A binder for this site on a ParB/Sulfiredoxin domain-containing protein had to solve a problem of mixed chemistry: covering exposed leucines, prolines and a tyrosine while accommodating the charged and polar groups among them.

Target sequence: MASSYCLFDPHLLVPTEEVDLSRVHDLEAKILSDGHWIEPITAHRDAHFVMDGHHRLTVAKRLNLKFLPVVFLGYEQVEVTSWRAGETVTPEEIFAMARSGRLFPFKTTRHVFNRPIPACAIPLERLGYTLRSDMLTAPPQVFRARF

Starting minibinder, 66 residues: QITVNFEGWSNFELEFLISILRHELKKDPKFKIVRSVTKQIYKYVKKSPKTSKRTKKLAKEAVKML

Folding the sequences together gives this model.
């Protein structure tokens, strides 16, 4: 089976949800400890908005990675619901959010994939991670609530 | 050689750097600059009353990799 992911520029992905910064921090420490990227982000194949992986996208931007693994899907392969009881979320609403540049609150959209997303094991250096001297001497400059 | 001033860094900022240092030490345990900064951040967090127990623990773990 051919690899289902491609290496993609994190800045070309469109976020649609806010992130929890403490989850970003914990995930960042785990990714650095692993030394490898394990879970591809899922995104819409045409609009390039993120379906699942907003916290991972934020980590990639914080580490200034040139690439991250992305699986591109269409909604024929993905069901979308809401994490919020009694609410609905449609693909059309997610497209509208992505076009507007606005974000759903943290943990709003729930994407359920027809097939498991395969894990990878890509060394961070293959994704463009490098140690820079400013990482050693200054507080991180790229950390913002939004990415 | 660099000397780092950690005054004013939050616990999150210190832990981010510790995570970087641990990653680099796994990759190259002899990397002189990384070893030096690891010693410096441990010395700082050990004596700082503002740093959390979690931050102090993570710094101690990083020094054990030297």
């Amino acid at each position: 089976m051919a690899s289902s992911y491609c290496l993609f520029d994190p800045h070309l992905l469109v976020p649609t949800e806010e992130v929890d910064l403490s989850r970003v921090h914990d995930l960042e420490a785990k990714i650095l400890s692993d030394g490898h990227w394990i879970e591809p982000i899922t995104a819409h194949r045409d609009a390039h908005f993120v379906m699942d992986g907003h916290h991972r996208l934020t980590v990639a931007k914080r580490l200034n990675l040139k690439f991250l693994p992305v699986v591109f899907l269409g909604y024929e392969q993905v069901e979308v619901t809401s994490w919020r009881a009694g609410e609905t979320v449609t693909p059309e609403e997610i497209f509208a959010m992505a076009r507007s540049g606005r974000l759903f609150p943290f943990k709003t959209t729930r994407h359920v994939f027809n097939r498991p997303i395969p894990a990878c094991a890509i060394p961070l250096e293959r994704l463009g991670y490098t140690l820079r001297s400013d990482m050693l001497t200054a507080p991180p400059q790229v950390f913002r609530a939004r990415f | 050689q660099i000397t780092v001033n950690f005054e004013g860094w939050s616990n999150f900022e210190l832990e981010f750097l510790i995570s970087i240092l641990r990653h680099e030490l796994k990759k190259d345990p002899k990397f002189k600059i990384v070893r030096s900064v690891t010693k410096q951040i441990y010395k700082y967090v050990k004596k700082s009353p503002k740093t959390s127990k979690r931050t102090k623990k993570l710094a101690k773990e990083a020094v054990k990799m030297l």

All structures and binding outcomes here came from computation, and none was measured.

The starting binder worked mainly through its first helix. Its F12, F16, S19 and I20 lay along the target's helical stretch from H25 to L32, while its H23, E24 and K27 reached target E125, Y129 and L131. Binder I2, V4, W9, E13 and L17 covered the target segment from L136 to P140. Each step mutated the best design so far, called the reference, and was compared with it.

In step 1, the L17→A/I20→W/E24→F variant was predicted to bind far more weakly than the reference. Binder L17 had rested on target L136 and I20 on L32 and Y129, while E24 had hydrogen-bonded to Y129. The variant could not be placed with confidence, so its contacts were unknown. Lost hydrophobic cover, crowding by the new rings and the missing hydrogen bond were all plausible causes.

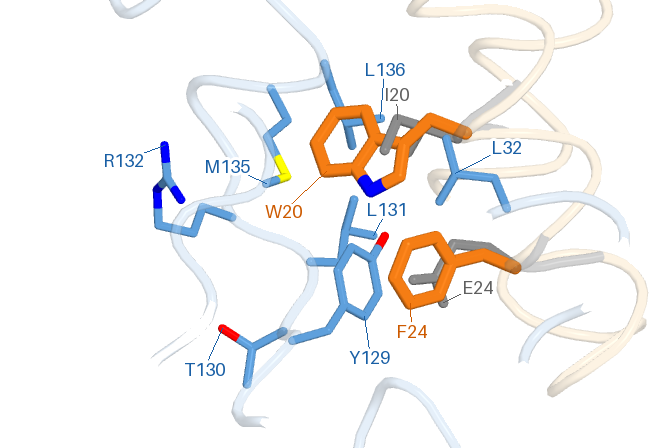
I20→W/E24→F overlaid on the earlier pose near target L32, Y129 and L131, with old side chains gray, new ones orange and target residues blue. The close-ups each come from a single predicted structure, whose polar contacts are dashed; only those that persist from model to model count as bonds in the text.

In step 2, F16→W/E24→K/I33→L left the modelled binder much less sticky, again without a reliable pose. Binder F16 had sat against target E28, L63 and P140, whereas I33 had only grazed L136. Lysine at 24 reversed the charge and could not accept a hydrogen bond from target Y129, although the larger ring at 16 might also have mattered.

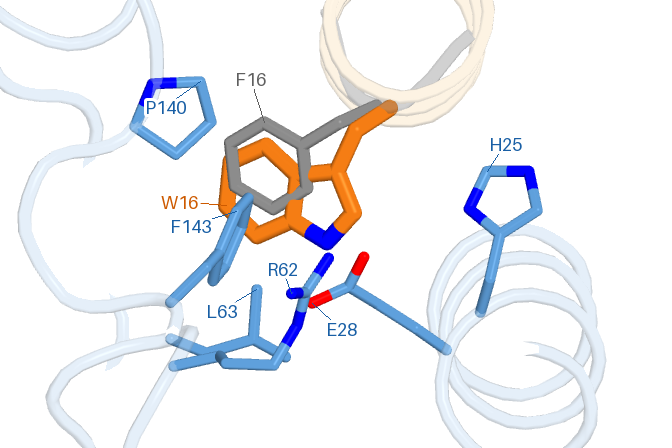
F16→W superimposed on the earlier pose among target E28, L63 and P140.

Step 3 evaluated F16→Y/E24→D, and the prediction was strongly unfavorable. Both mutations looked conservative, yet no dependable complex emerged. Tyrosine added a hydroxyl beside target L63 and P140, and aspartate kept the charge at binder position 24 but might have fallen short of Y129. Every failure so far had replaced E24, though never on its own.

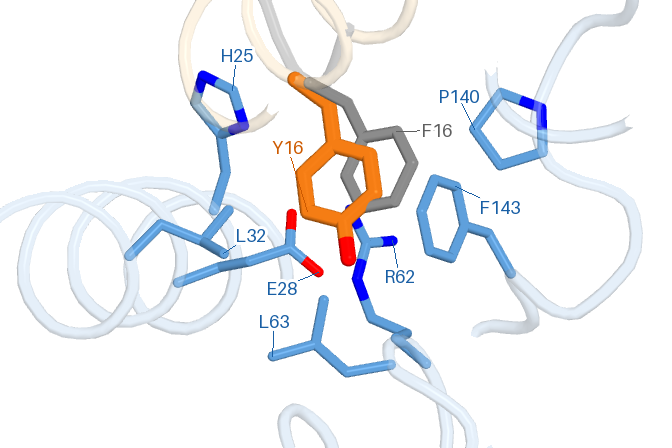
F16→Y laid onto the earlier pose near target E28, L63 and P140.

Step 4 looked at I2→V/H23→A/I33→L, which reduced predicted binding. Binder H23 had hydrogen-bonded to target E125 and the backbone of L32, and had leaned on L32 and Y129. Alanine kept only the packing against L32. Binder L33 now met target L136, but V2 had let go of it, and F16, S19 and I20 also lost packing. The smaller side chains seemed to have loosened the interface.

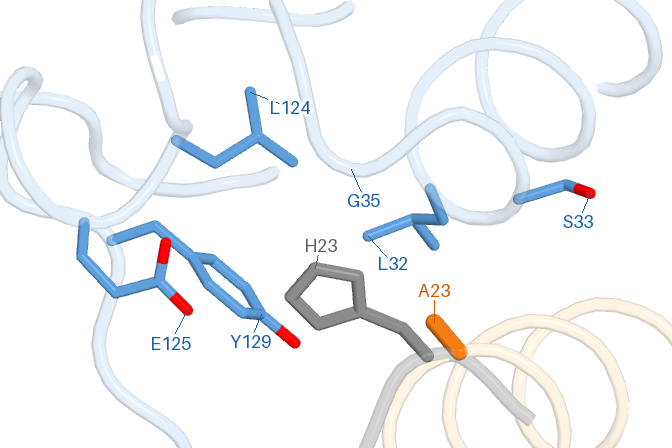
H23→A beside target L32, E125 and Y129.

With F12→D/H23→Y in step 5, computed binding improved. Binder F12 had simply packed against target H25; aspartate hydrogen-bonded to it, touched F143 and formed a salt bridge with R62. Tyrosine at 23 gave up the backbone hydrogen bond but retained the one to target E125, and its ring extended the packing from L32 and Y129 to G35 and L124. Either mutation could have supplied the gain, and both entered the reference.

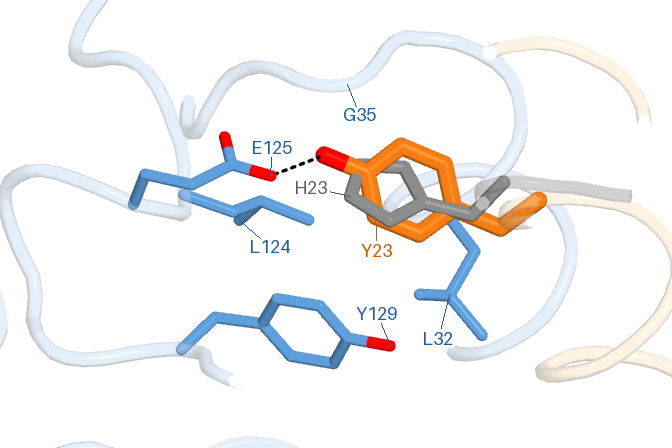
H23→Y among target L32, G35, L124, E125 and Y129.

In step 6, the K26→R/I33→E/T51→A variant had about the same predicted affinity as the reference. Binder K26 had hydrogen-bonded to the backbone of target S33, and arginine reached the backbone of L32 as well. Meanwhile, binder E33 largely lost the contact isoleucine had made with target L136, and position 51 stayed out of the interface. A small gain and loss might have cancelled, and the reference stood.

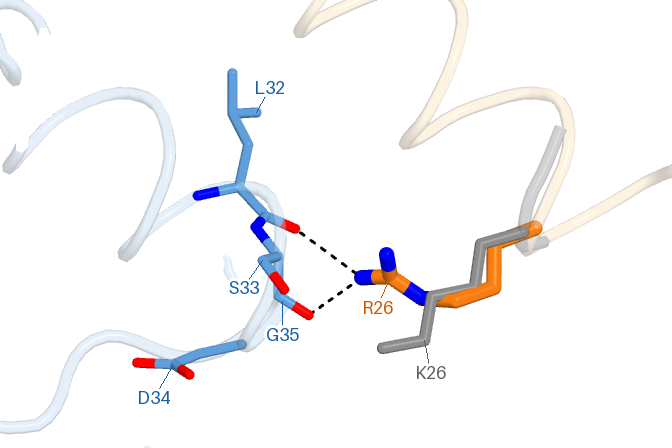
K26→R next to target L32 and S33.

In step 7, V4→T/E7→S made the modelled binder neither more nor less sticky. Threonine, similar in shape to valine, preserved the packing on target T137 and added a hydrogen bond to the backbone of L136. Binder position 7 had no lasting contact either way. The new bond perhaps only repaid the cost of taking a hydroxyl out of water, and neither mutation was kept.

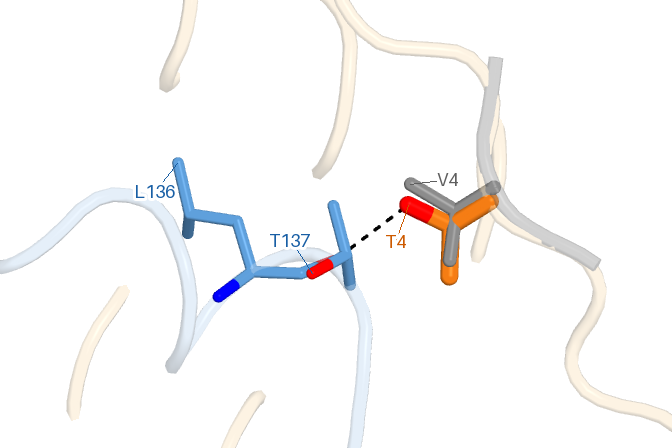
V4→T beside target L136 and T137.

Step 8 tested E13→D/F16→W, and the computed verdict was neutral. Binder D13 stayed on target P139 and exchanged F143 for P140. Tryptophan at 16 hydrogen-bonded to target E28 and reached M135, but left L63 and F143. Elsewhere, binder D12 lost its salt bridge and I20 slipped off target Y129. The reference was unchanged, but tryptophan could evidently fit here, which cast more suspicion on E24→K in step 2.

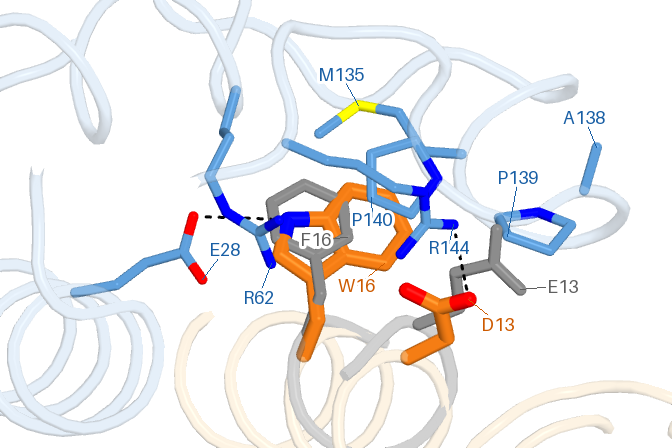
E13→D/F16→W near target E28, R62, M135, P139 and P140.

Step 9 examined E13→D/S19→N, which enhanced predicted binding. Binder D13 again lay against target P139 and P140, and N19 settled on A29, which serine had only brushed. The salt bridge from binder D12 to target R62 disappeared, so it was apparently dispensable. A closer fit at 19 was a reasonable explanation, but neither mutation was tested alone, and both were carried forward.

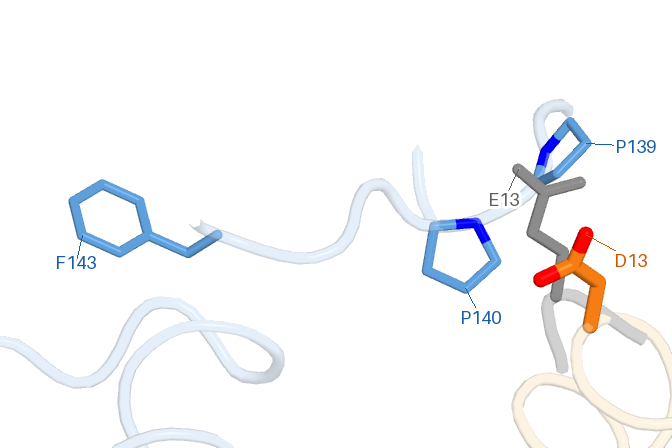
E13→D near target P139, P140 and F143.

For L14→K/R22→M/F31→I in step 10, modelled binding improved. Binder positions 14 and 22 made no steady contact before or after, and shrinking F31 removed its packing on target L131. The only gain was between binder I2 and target T137. These contacts did not explain the result, and an effect on the binder's own fold remained conjecture. This variant became the reference.

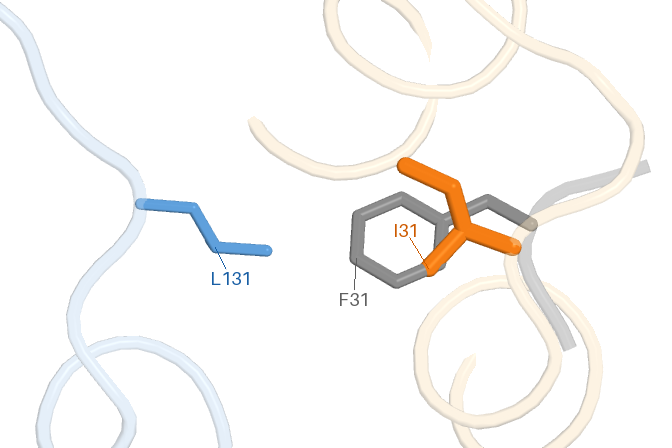
F31→I near target L131.

In step 11, the expected association of the D12→M/Y23→D variant was far weaker than that of the reference, and its placement was uncertain. Methionine gave up the carboxylate that had hydrogen-bonded to target H25. Aspartate at 23 removed the ring spanning target L32, L124 and Y129 and would have brought a negative charge near E125. Since the starting binder had docked with a nonpolar residue at 12, position 23 was the likelier cause.

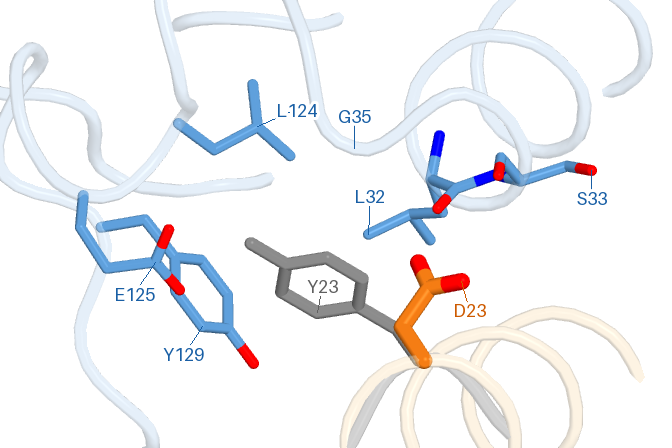
Y23→D overlaid on the earlier pose near target L32, L124, E125 and Y129.

In step 12, D12→P/I20→Q rendered the binder far less sticky in the prediction. Proline still touched target H25 but lost the hydrogen bond. Glutamine at 20 kept contact with target L32, reached L131 and hydrogen-bonded to Y129, while binder E24 lost both its bond and its packing there. The amide might have displaced a better partner while putting a polar group among leucines, and proline might have disturbed the helix.

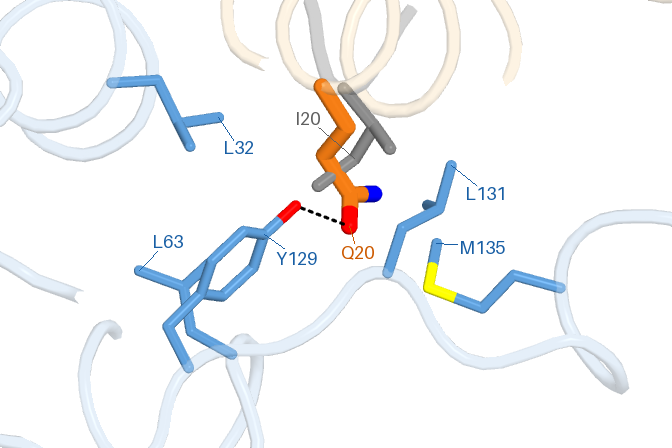
I20→Q among target L32, Y129 and L131.

Step 13 assessed Y23→R/V34→P, and the prediction was strongly unfavorable, with no trustworthy pose. Arginine could in principle have paired with target E125, but it lacked the aromatic ring that had covered L32 and its neighbors. Binder V34 had scarcely reached target L131, yet proline there risked breaking the second helix. The two effects could not be separated.

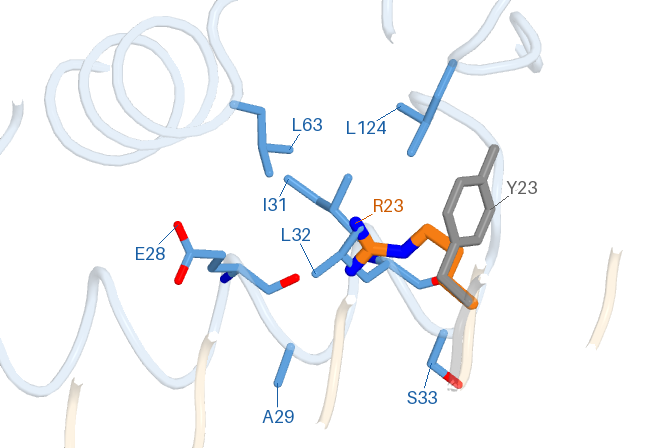
Y23→R superimposed on the earlier pose near target L32, S33 and L124.

Step 14 tried D12→E/K26→P, which lowered predicted affinity. Glutamate kept the charge and still packed on target H25, but no longer hydrogen-bonded to it, suggesting that side-chain length mattered. Proline at binder position 26 abandoned the bond to the backbone of target S33 and might also have strained the first helix.

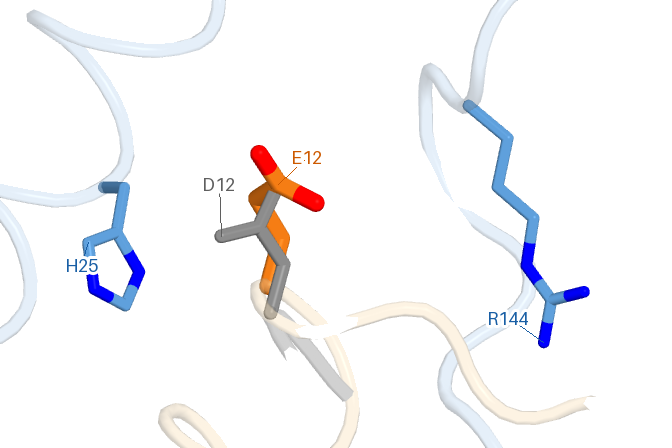
D12→E near target H25 and R144.

With V4→T/K26→R in step 15, computed binding worsened. Each mutation had appeared in a neutral step, but on an earlier reference. This time binder T4 made no steady contact, I2 also left target T137, and R26 bonded to the backbone of L32 in place of S33. Binder I20 gained target M135, which apparently did not compensate. The same side chain could thus behave differently in a new background.

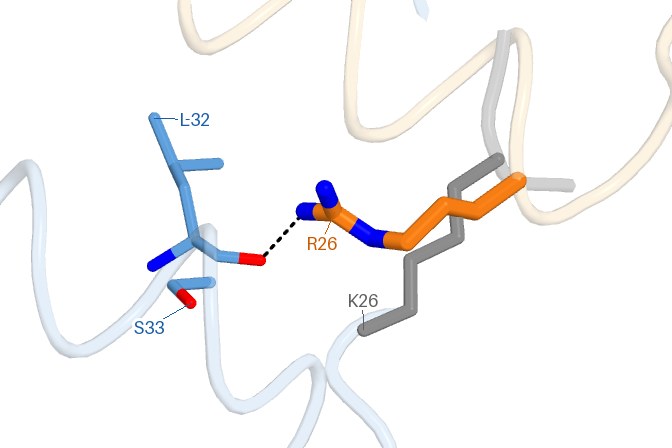
K26→R beside target L32 and S33.

In step 16, the D13→E/E24→K variant was predicted to bind far more weakly than the reference and yielded no credible complex. Binder D13 had rested on target P139 and P140, but glutamate at that position had docked well enough in earlier designs. Suspicion therefore fell mainly on the loss of binder E24, which had hydrogen-bonded to target Y129 and packed against both it and L131.

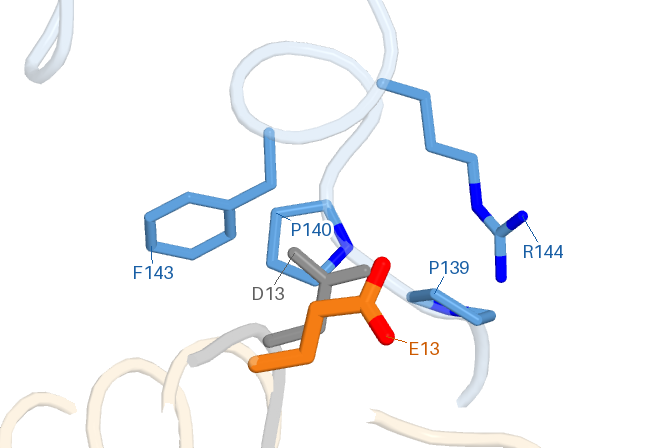
D13→E laid onto the earlier pose near target P139, P140 and F143.

The best design overall came from step 10 and carried F12→D/E13→D/L14→K/S19→N/R22→M/H23→Y/F31→I. It had a confidently modelled interface and was predicted to bind far better than the starting binder.

Final sequence: QITVNFEGWSNDDKEFLINILMYELKKDPKIKIVRSVTKQIYKYVKKSPKTSKRTKKLAKEAVKML

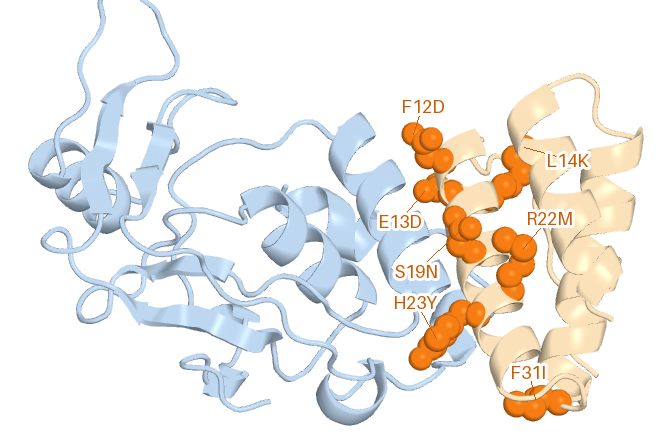
The whole final complex, with the target pale blue, the binder pale orange and side chains that differ from the start as orange spheres.

For this target, the predictions favored a helix carrying tyrosine at binder position 23, to cover target L32, L124 and Y129 and bond to E125, and glutamate at 24, to engage Y129. Every variant that replaced E24 fared far worse, although each carried other mutations too. The preferred designs had an aromatic ring at binder position 16 and aliphatic side chains at 17 and 20, facing target L63, L136 and L32 respectively. Short polar residues suited the other end of the helix, with aspartate at 12 against target H25, aspartate at 13 against P139 and P140, and asparagine at 19 against A29. Around this core, binder I2, V4 and W9 covered target T137 to P139, K26 held the backbone of S33, and K27 and R54 paired with target E125 and D26.

The predictions disfavored combinations that put a small or charged residue at 23, tryptophan or glutamine at 20, or proline in the binder's helices. They also gave little reason to pursue extra hydrogen bonds at the expense of existing packing or polar partners.